Tuning a minibinder against a Paenibacillus helix-turn-helix protein

The target was a Paenibacillus protein containing a cro/C1-type helix-turn-helix domain. Its site combined the start of the chain, an exposed loop and several helices, with hydrophobic patches set among charged side chains. The starting binder had 64 residues in three helices. All structures and effects on binding described here were computed, not measured.

Target sequence: MALFKERLKELRLERGLTQEQLAEQMDIPASSIRRLEVSDSIPRRERLLSFSTFFGESIDYLMGNTNERQRDKKEENNFTPTEEELSRERTEYVIRELVKKYNIDLTNPQDIETLEDMIKIVHRNSQK

Starting binder: MSEEEFRNLVYYLFILVYEEVSDTISDEDFEEFHRMFRRFFKAEGEELEEILKELLEFYKKVAQ

The predicted pose of the binder on its target:
Amino acid sequence: MALFKERLKELRLERGLTQEQLAEQMDIPASSIRRLEVSDSIPRRERLLSFSTFFGESIDYLMGNTNERQRDKKEENNFTPTEEELSRERTEYVIRELVKKYNIDLTNPQDIETLEDMIKIVHRNSQK
Amino acid sequence: MSEEEFRNLVYYLFILVYEEVSDTISDEDFEEFHRMFRRFFKAEGEELEEILKELLEFYKKVAQ
Repeated sequence: MALFKERLKELRLERGLTQEQLAEQMDIPASSIRRLEVSDSIPRRERLLSFSTFFGESIDYLMGNTNERQRDKKEENNFTPTEEELSRERTEYVIRELVKKYNIDLTNPQDIETLEDMIKIVHRNSQK
Repeated sequence: MSEEEFRNLVYYLFILVYEEVSDTISDEDFEEFHRMFRRFFKAEGEELEEILKELLEFYKKVAQ
């Protein structure tokens, strides 16, 4: 998985921007860009989504879980999912994997407690 | 379930928790989330299961 700081720097340099220029175009402090490019941390959701919108890339790409760029999808085939669609896909993946993983071990009290917590997360996200 | 499939499950749970809470929790709680995510990045085998349990306990603490 790639670190967020590496993806941020790569995308900024593709646009030919300094850290100050990126900050100005996004209307955020330049110190925020500098910190994010030197730390191993990720921004909070609101800021991550603003990077996603500005660069036109998914949060999964920015977070390093995929190497697939939305730019490449546009060049190849046109359709790029919204973040809402991606969030729904993540929720559906989790539901399928929970059914697969925990259907087998319902006799384990620890797995039952773990499953209950996962179901709360999935349930809240599916009602949004 | 393969280790790769389980890793993906844990990743998506991290993202779902992040999407729900990261804008509202304290800086201290966000740093805790962040430490778990960094450990997840390098984790294998039994540590992935430990991190999943910690993520779910974290969620119980920070979610209403």

Each mutant was made from the current lead, the best design up to that point, and compared with it.

The first mutant, Asp27 to Glu with Phe41 to Arg, was predicted to be beneficial. Both changes lay in the binder's second helix. Glu27 kept the salt bridge to target Arg44. Arg41 still packed against target Met1 and Leu3, as the phenylalanine had, but added hydrogen bonds to the backbone of target Met1 and Ala2. A long side chain with a polar tip may suit this chain end, though the changes were not tested separately. This became the current lead.

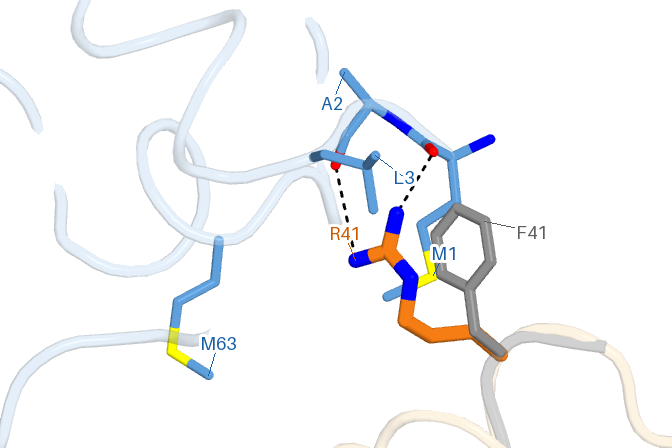
Phe41 to Arg near target Met1, Ala2 and Leu3, with the old side chain gray, the new one orange and target residues blue. Here and below, any dashes link polar atoms that lie close in one sampled model; the text counts only contacts that most of the models share.

Changing Tyr12 to Gln and Glu19 to Phe, in the first helix, gave stronger predicted binding. Gln12 retained the tyrosine's packing against target Arg90 and Tyr93 and added a hydrogen bond to Arg90. Phe19 gave up the glutamate's bonds to target Ser87 and Arg90, stayed against target Arg45 and reached target Leu49 and Ile59. The pair plausibly divided the work, with one covering a hydrophobic patch while the other took over bonding to Arg90. Both were carried forward in the current lead.

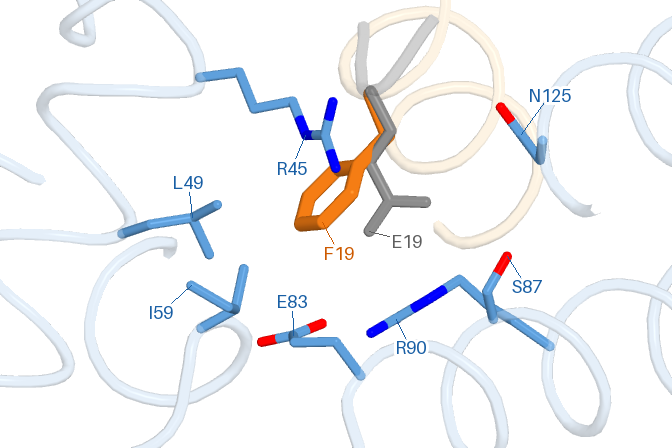
Glu19 to Phe among target Arg45, Leu49, Ile59, Ser87 and Arg90.

With Asp23 to Ser and Ser26 to Val, in the loop after the first helix, predicted binding was much weaker. Asp23 had hydrogen-bonded to the backbone of target Arg45 and Glu46, while Ser26 had only grazed target Arg44. Neither replacement held a steady contact, and the binder's Tyr18 lost its hold on target Arg45 and Leu48. Aspartate is well suited to accepting bonds from backbone amides, so its removal was the likelier cause.

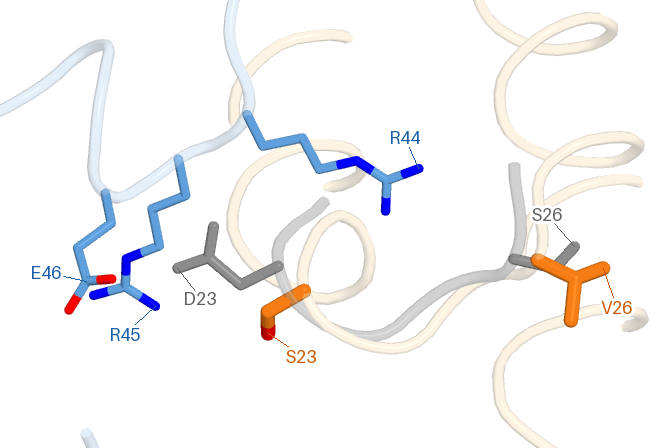
Asp23 to Ser and Ser26 to Val beside target Arg44, Arg45 and Glu46.

Glu20 to Ala together with Phe37 to Ser was predicted to be strongly deleterious. Glu20 had rested against target Arg124, and Phe37, in the second helix, against target Met1 and Met63. The smaller residues lost these contacts. Serine could hardly replace an aromatic ring against flexible, hydrophobic methionines, although this mutant alone could not apportion the loss.

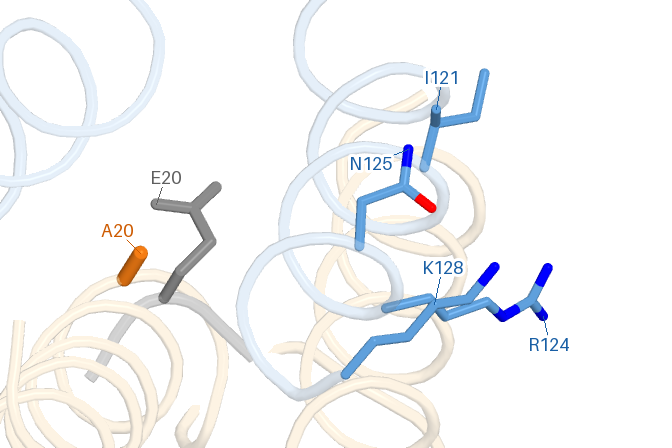
Glu20 to Ala near target Ile121, Arg124 and Asn125.

A mutant carrying Leu16 to Ile and Tyr59 to Phe was expected to be a weaker binder. Ile16 met the same target residues as the leucine, Arg90, Thr91 and Val94, and Phe59 in the third helix still lay against target Ile121. The contacts did not explain the decline. Isoleucine's lower helix propensity or the missing tyrosine hydroxyl may have mattered.

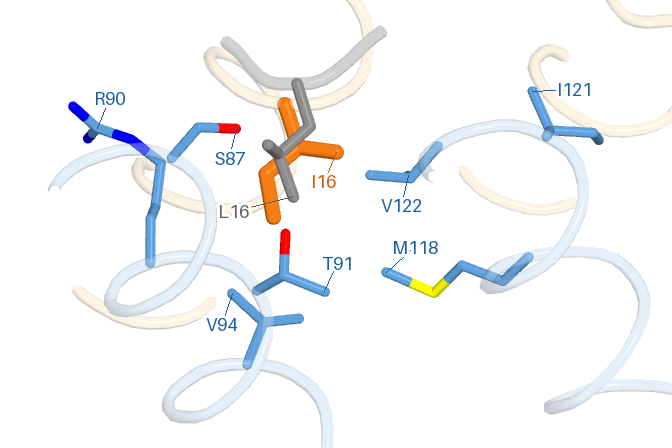
Leu16 to Ile with target Arg90, Thr91 and Val94.

Pairing Glu20 to Asp with Glu49 to Ser was predicted to be neutral. Asp20 formed a salt bridge with target Arg124, where the glutamate had simply packed. Glu49, in the third helix, had only brushed target Tyr102, and the serine made no lasting contact. The new charge pair brought no evident net gain, and the current lead stayed.

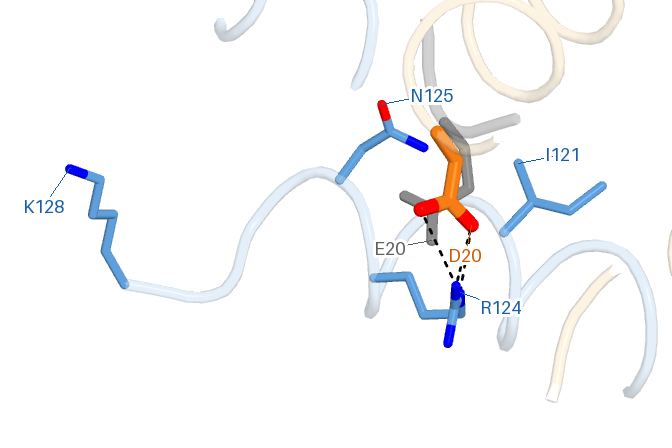
Glu20 to Asp near target Ile121, Arg124 and Asn125.

Phe40 to Trp with Ala63 to Gly left predicted binding about the same. The larger ring packed on target Met1 just as the smaller one had, while the binder's Tyr11 lost touch with that methionine. Near the binder's end, Gly63 made a backbone hydrogen bond to target Arg124, where alanine had made no steady contact. These trades seemed to offer little, and neither change was kept.

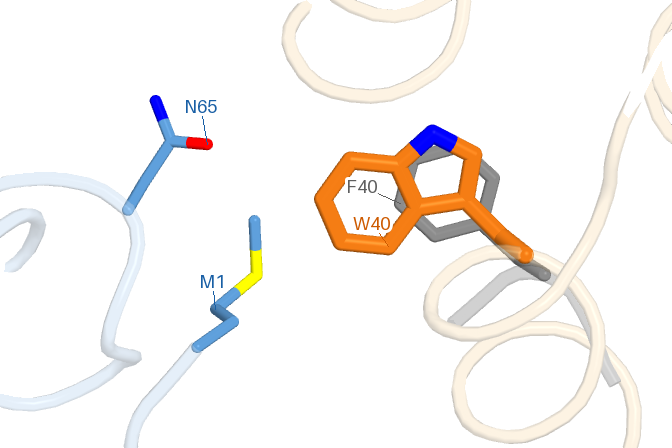
Phe40 to Trp beside target Met1 and Asn65.

Ile15 to Met and Leu16 to Pro were together predicted to be highly deleterious. Ile15 had packed against target Met63 and Arg90, and Leu16 against target Arg90, Thr91 and Val94. The mutant could not be placed on the target with confidence, so its contacts were unknown. Proline lacks the amide hydrogen that a helix needs and probably disrupted the binder's main contact helix.

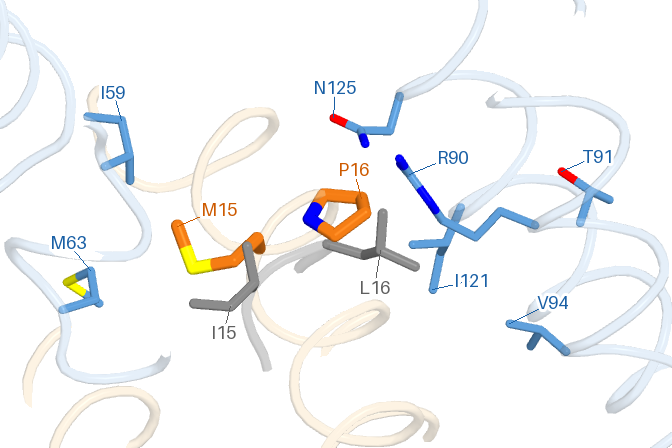
Leu16 to Pro and Ile15 to Met with target Met63, Arg90, Thr91 and Val94.

After Arg38 to Tyr and Tyr59 to Met, the design was expected to be a much weaker binder. Position 38, in the second helix, remained against target Asp40, though without its complementary positive charge. Met59 touched target Ile112 in place of Ile121, and the binder's Phe30 lost target Pro43. As both substitutions of Tyr59 had accompanied weaker predictions, the tyrosine itself may have been valuable, but neither was tested alone.

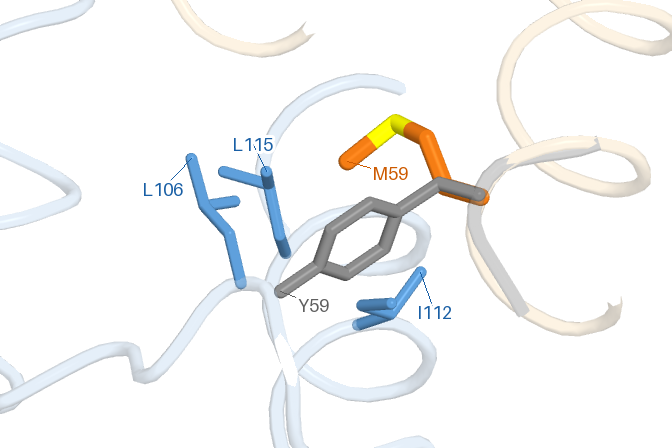
Tyr59 to Met near target Leu106, Ile112 and Leu115, with the old binder laid onto the new pose.

Predicted binding was far weaker for Val17 to Leu with Phe30 to Leu. Leu17 reached target Leu106, whereas the valine had lacked a steady partner. Leu30, in the second helix, kept target Arg44 but lost Pro43, and the binder's Tyr18 lost its hydrogen bonds to the backbone of target Arg44 and Arg45. The flat Phe30 ring may have helped seat the binder on this loop, though extra bulk at position 17 could also have disturbed the fit.

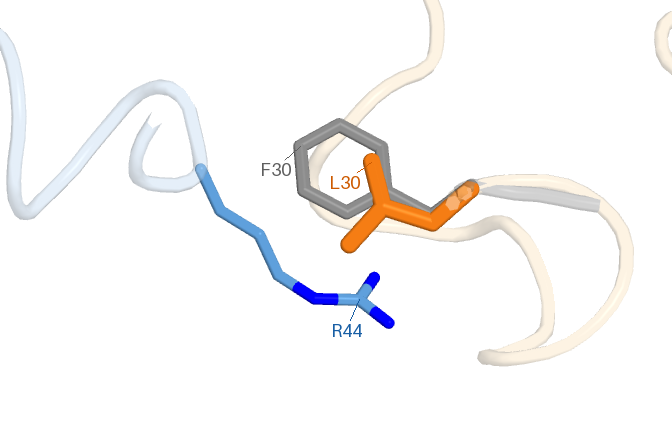
Phe30 to Leu beside target Arg44, with the old binder laid onto the new pose.

The combination of Leu9 to Phe and Glu20 to Lys was predicted to be deleterious. The binder shifted on the target, and Phe9 met target Ile119 instead of the Val94, Glu97 and Leu98 that the first-helix leucine had covered. Lys20 lost contact with target Arg124. Repulsion between those positive charges was one possible cause, but the shift could not be assigned to either change.

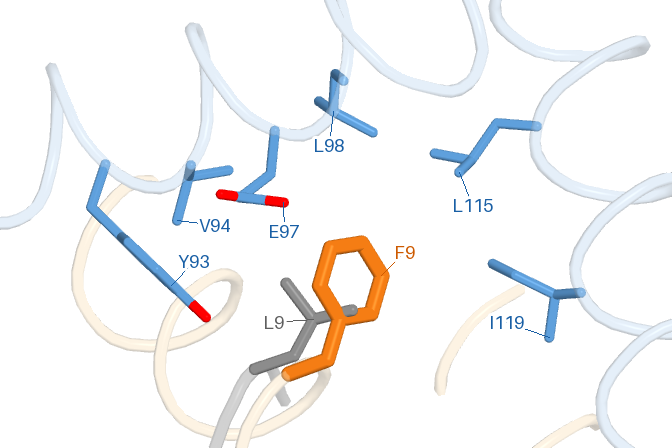
Leu9 to Phe with target Val94, Glu97, Leu98 and Ile119.

Leu9 to Lys plus Tyr18 to His made for a much weaker predicted binder. The pose moved, and Lys9 found no stable partner, as might be expected of a charge facing a largely hydrophobic patch. His18 still packed on target Ile42, Arg44 and Arg45 and bonded to the backbone of target Pro43. However, it lost the tyrosine's reach to target Leu48 and its backbone bonds to Arg44 and Arg45. Either loss could have been costly.

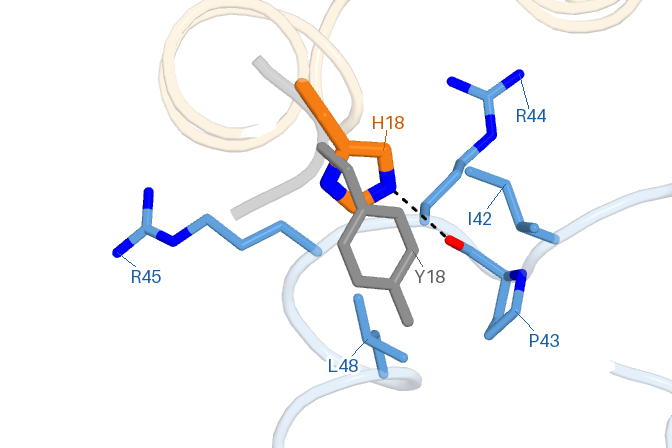
Tyr18 to His with target Ile42, Pro43, Arg44, Arg45 and Leu48.

For Gln12 to Val with Ser22 to Arg, the predicted effect was severely deleterious. No reliable binding arrangement emerged, leaving only the old contacts as a guide. Valine's side chain could not have reproduced Gln12's hydrogen bond to target Arg90. Ser22, in the binder's loop, had hydrogen-bonded with target Arg44 and Arg45, so an arginine there may have brought both crowding and repulsion.

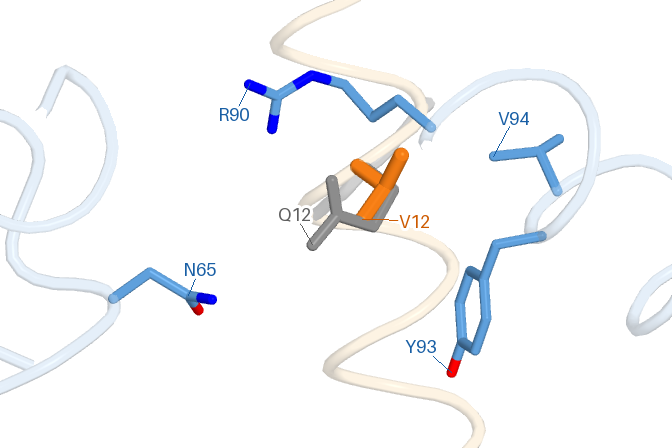
Gln12 to Val near target Arg90 and Tyr93, with the mutant laid onto the earlier design's pose.

Tyr11 to Ile with Glu20 to His came out neutral in the prediction. Ile11, in the first helix, kept target Met1 but lost the tyrosine's contacts with target Asp60 and Asn65, including a hydrogen bond to Asp60. His20 left target Arg124 and only skimmed target Ser87 and Asn125. Apparently neither lost interaction was essential, perhaps because new packing elsewhere compensated. The current lead was retained.

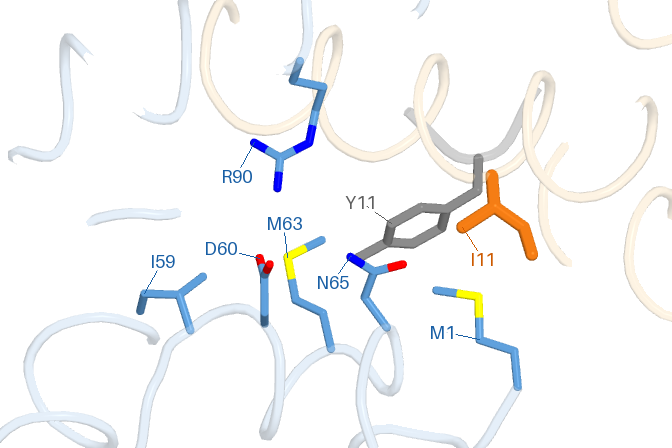
Tyr11 to Ile among target Met1, Asp60, Met63 and Asn65.

When Asn8 to Thr was combined with Tyr11 to Leu, predicted binding was weaker. Thr8 stayed against target Tyr93 but lacked the asparagine's hydrogen bond to it. Leu11, like the isoleucine, retained only target Met1, and the binder's Phe19 slipped off target Leu49. Since isoleucine had been tolerated with similar contacts, the lost Asn8 bond or leucine's different shape may have made the difference.

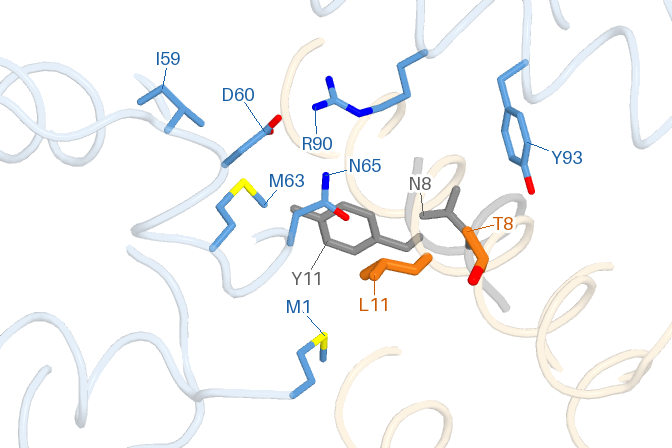
Tyr11 to Leu and Asn8 to Thr with target Met1, Asp60, Asn65 and Tyr93.

The mutant with Tyr11 to Ser and Glu20 to Gln was expected to bind far more weakly. Ser11 hydrogen-bonded to target Asn65 but no longer touched target Met1 or Asp60, and Gln20 moved from target Arg124 to Asn125. Given that histidine had been tolerated at position 20, the loss of hydrophobic bulk at position 11 seemed the more likely explanation.

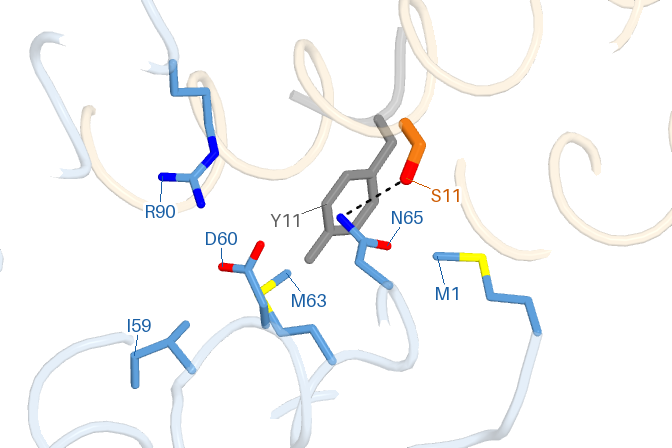
Tyr11 to Ser among target Met1, Asp60, Met63 and Asn65.

Leu9 to Phe, this time with His34 to Gln, was predicted to be beneficial. Phe9 stayed on target Val94, Glu97 and Leu98, where its larger ring may have fitted more fully. In the second helix, Gln34 preserved the histidine's contact with target Ser41 and its hydrogen bond to the backbone of target Ile42, while the binder's Phe37 took over packing on Ile42. Neither change could be credited alone, but the result suggested that Lys20 had been the liability in the earlier Phe9 mutant. This became the current lead.

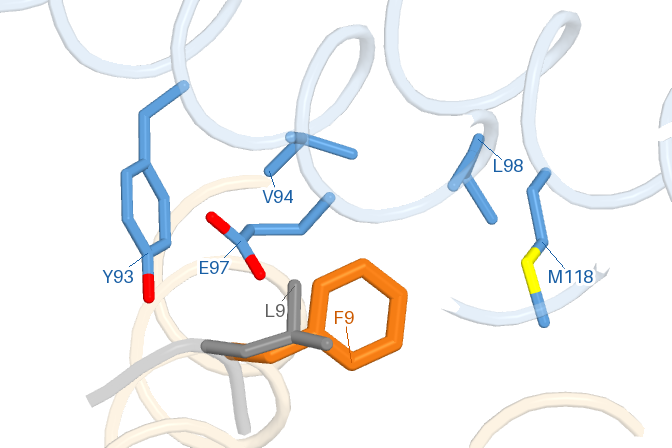
Leu9 to Phe with target Tyr93, Val94, Glu97 and Leu98.

Glu20 to Leu alongside Arg38 to Leu made little difference to predicted binding. Leu20 lost the salt bridge that Glu20 made with target Arg124 in the current lead, while Leu38 still packed on target Asp40. The pose shifted, bringing the binder's first residues against target Val122 and Ser126, which may have offset the loss. The changes were not kept.

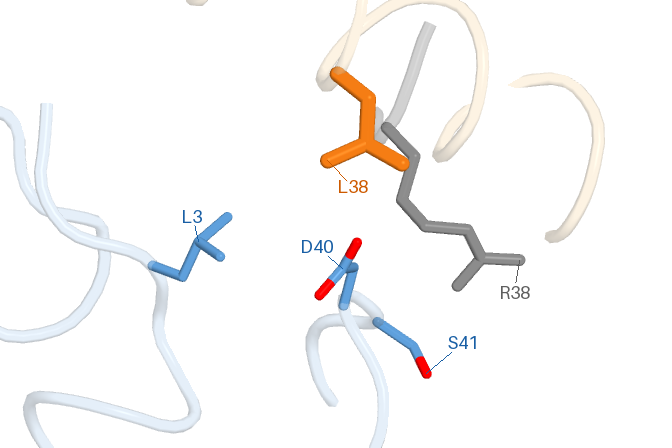
Arg38 to Leu near target Leu3, Asp40 and Ser41.

The best design overall therefore carried Leu9 to Phe, Tyr12 to Gln, Glu19 to Phe, Asp27 to Glu, His34 to Gln and Phe41 to Arg. It was expected to be a much stronger binder than the starting design, and its interface was modelled with confidence.

Final binder: MSEEEFRNFVYQLFILVYFEVSDTISEEDFEEFQRMFRRFRKAEGEELEEILKELLEFYKKVAQ

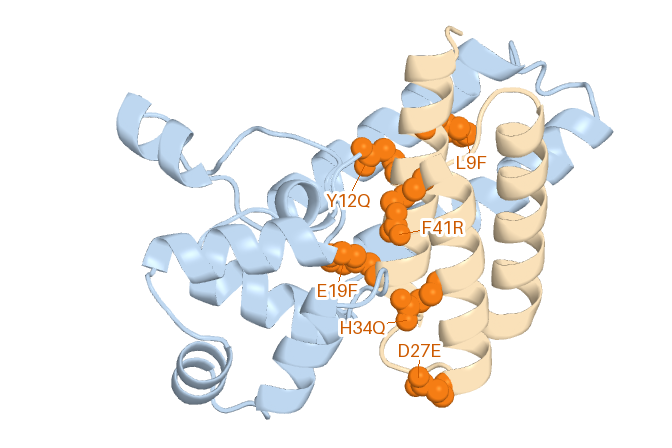
The final complex, with the target pale blue, the binder pale orange and the side chains that differ from the start as orange spheres.

With changes made only in pairs, the lessons remained inferences, but the predictions favored a close grip on the target loop leading into Arg45. The binder's Tyr18, Ser22, Asp23 and Gln34 supplied hydrogen bonds to its backbone, Phe30 laid a ring against target Pro43 and Arg44, and an acid at position 27 paired with Arg44.

They also favored hydrophobic cover from the binder: Phe9 on target Val94 and Leu98, Ile15 and Phe37 on target Met63, Leu16 on target Val94, Phe19 on target Leu49 and Ile59, and Tyr59 on target Ile121. Binder position 11 appeared to need bulk against target Met1, with tyrosine or isoleucine serving. Polar side chains suited the polar partners, with binder Asn8 at target Tyr93, Gln12 at target Arg90 and Arg41 near the start of the target chain. Binder position 20 tolerated acidic and some uncharged residues.

The predictions argued against proline within the first helix, positive charge at binder positions 9, 20 and 22, serine in place of Tyr11 or Phe37, and shrinking the side chains that held the target's loop.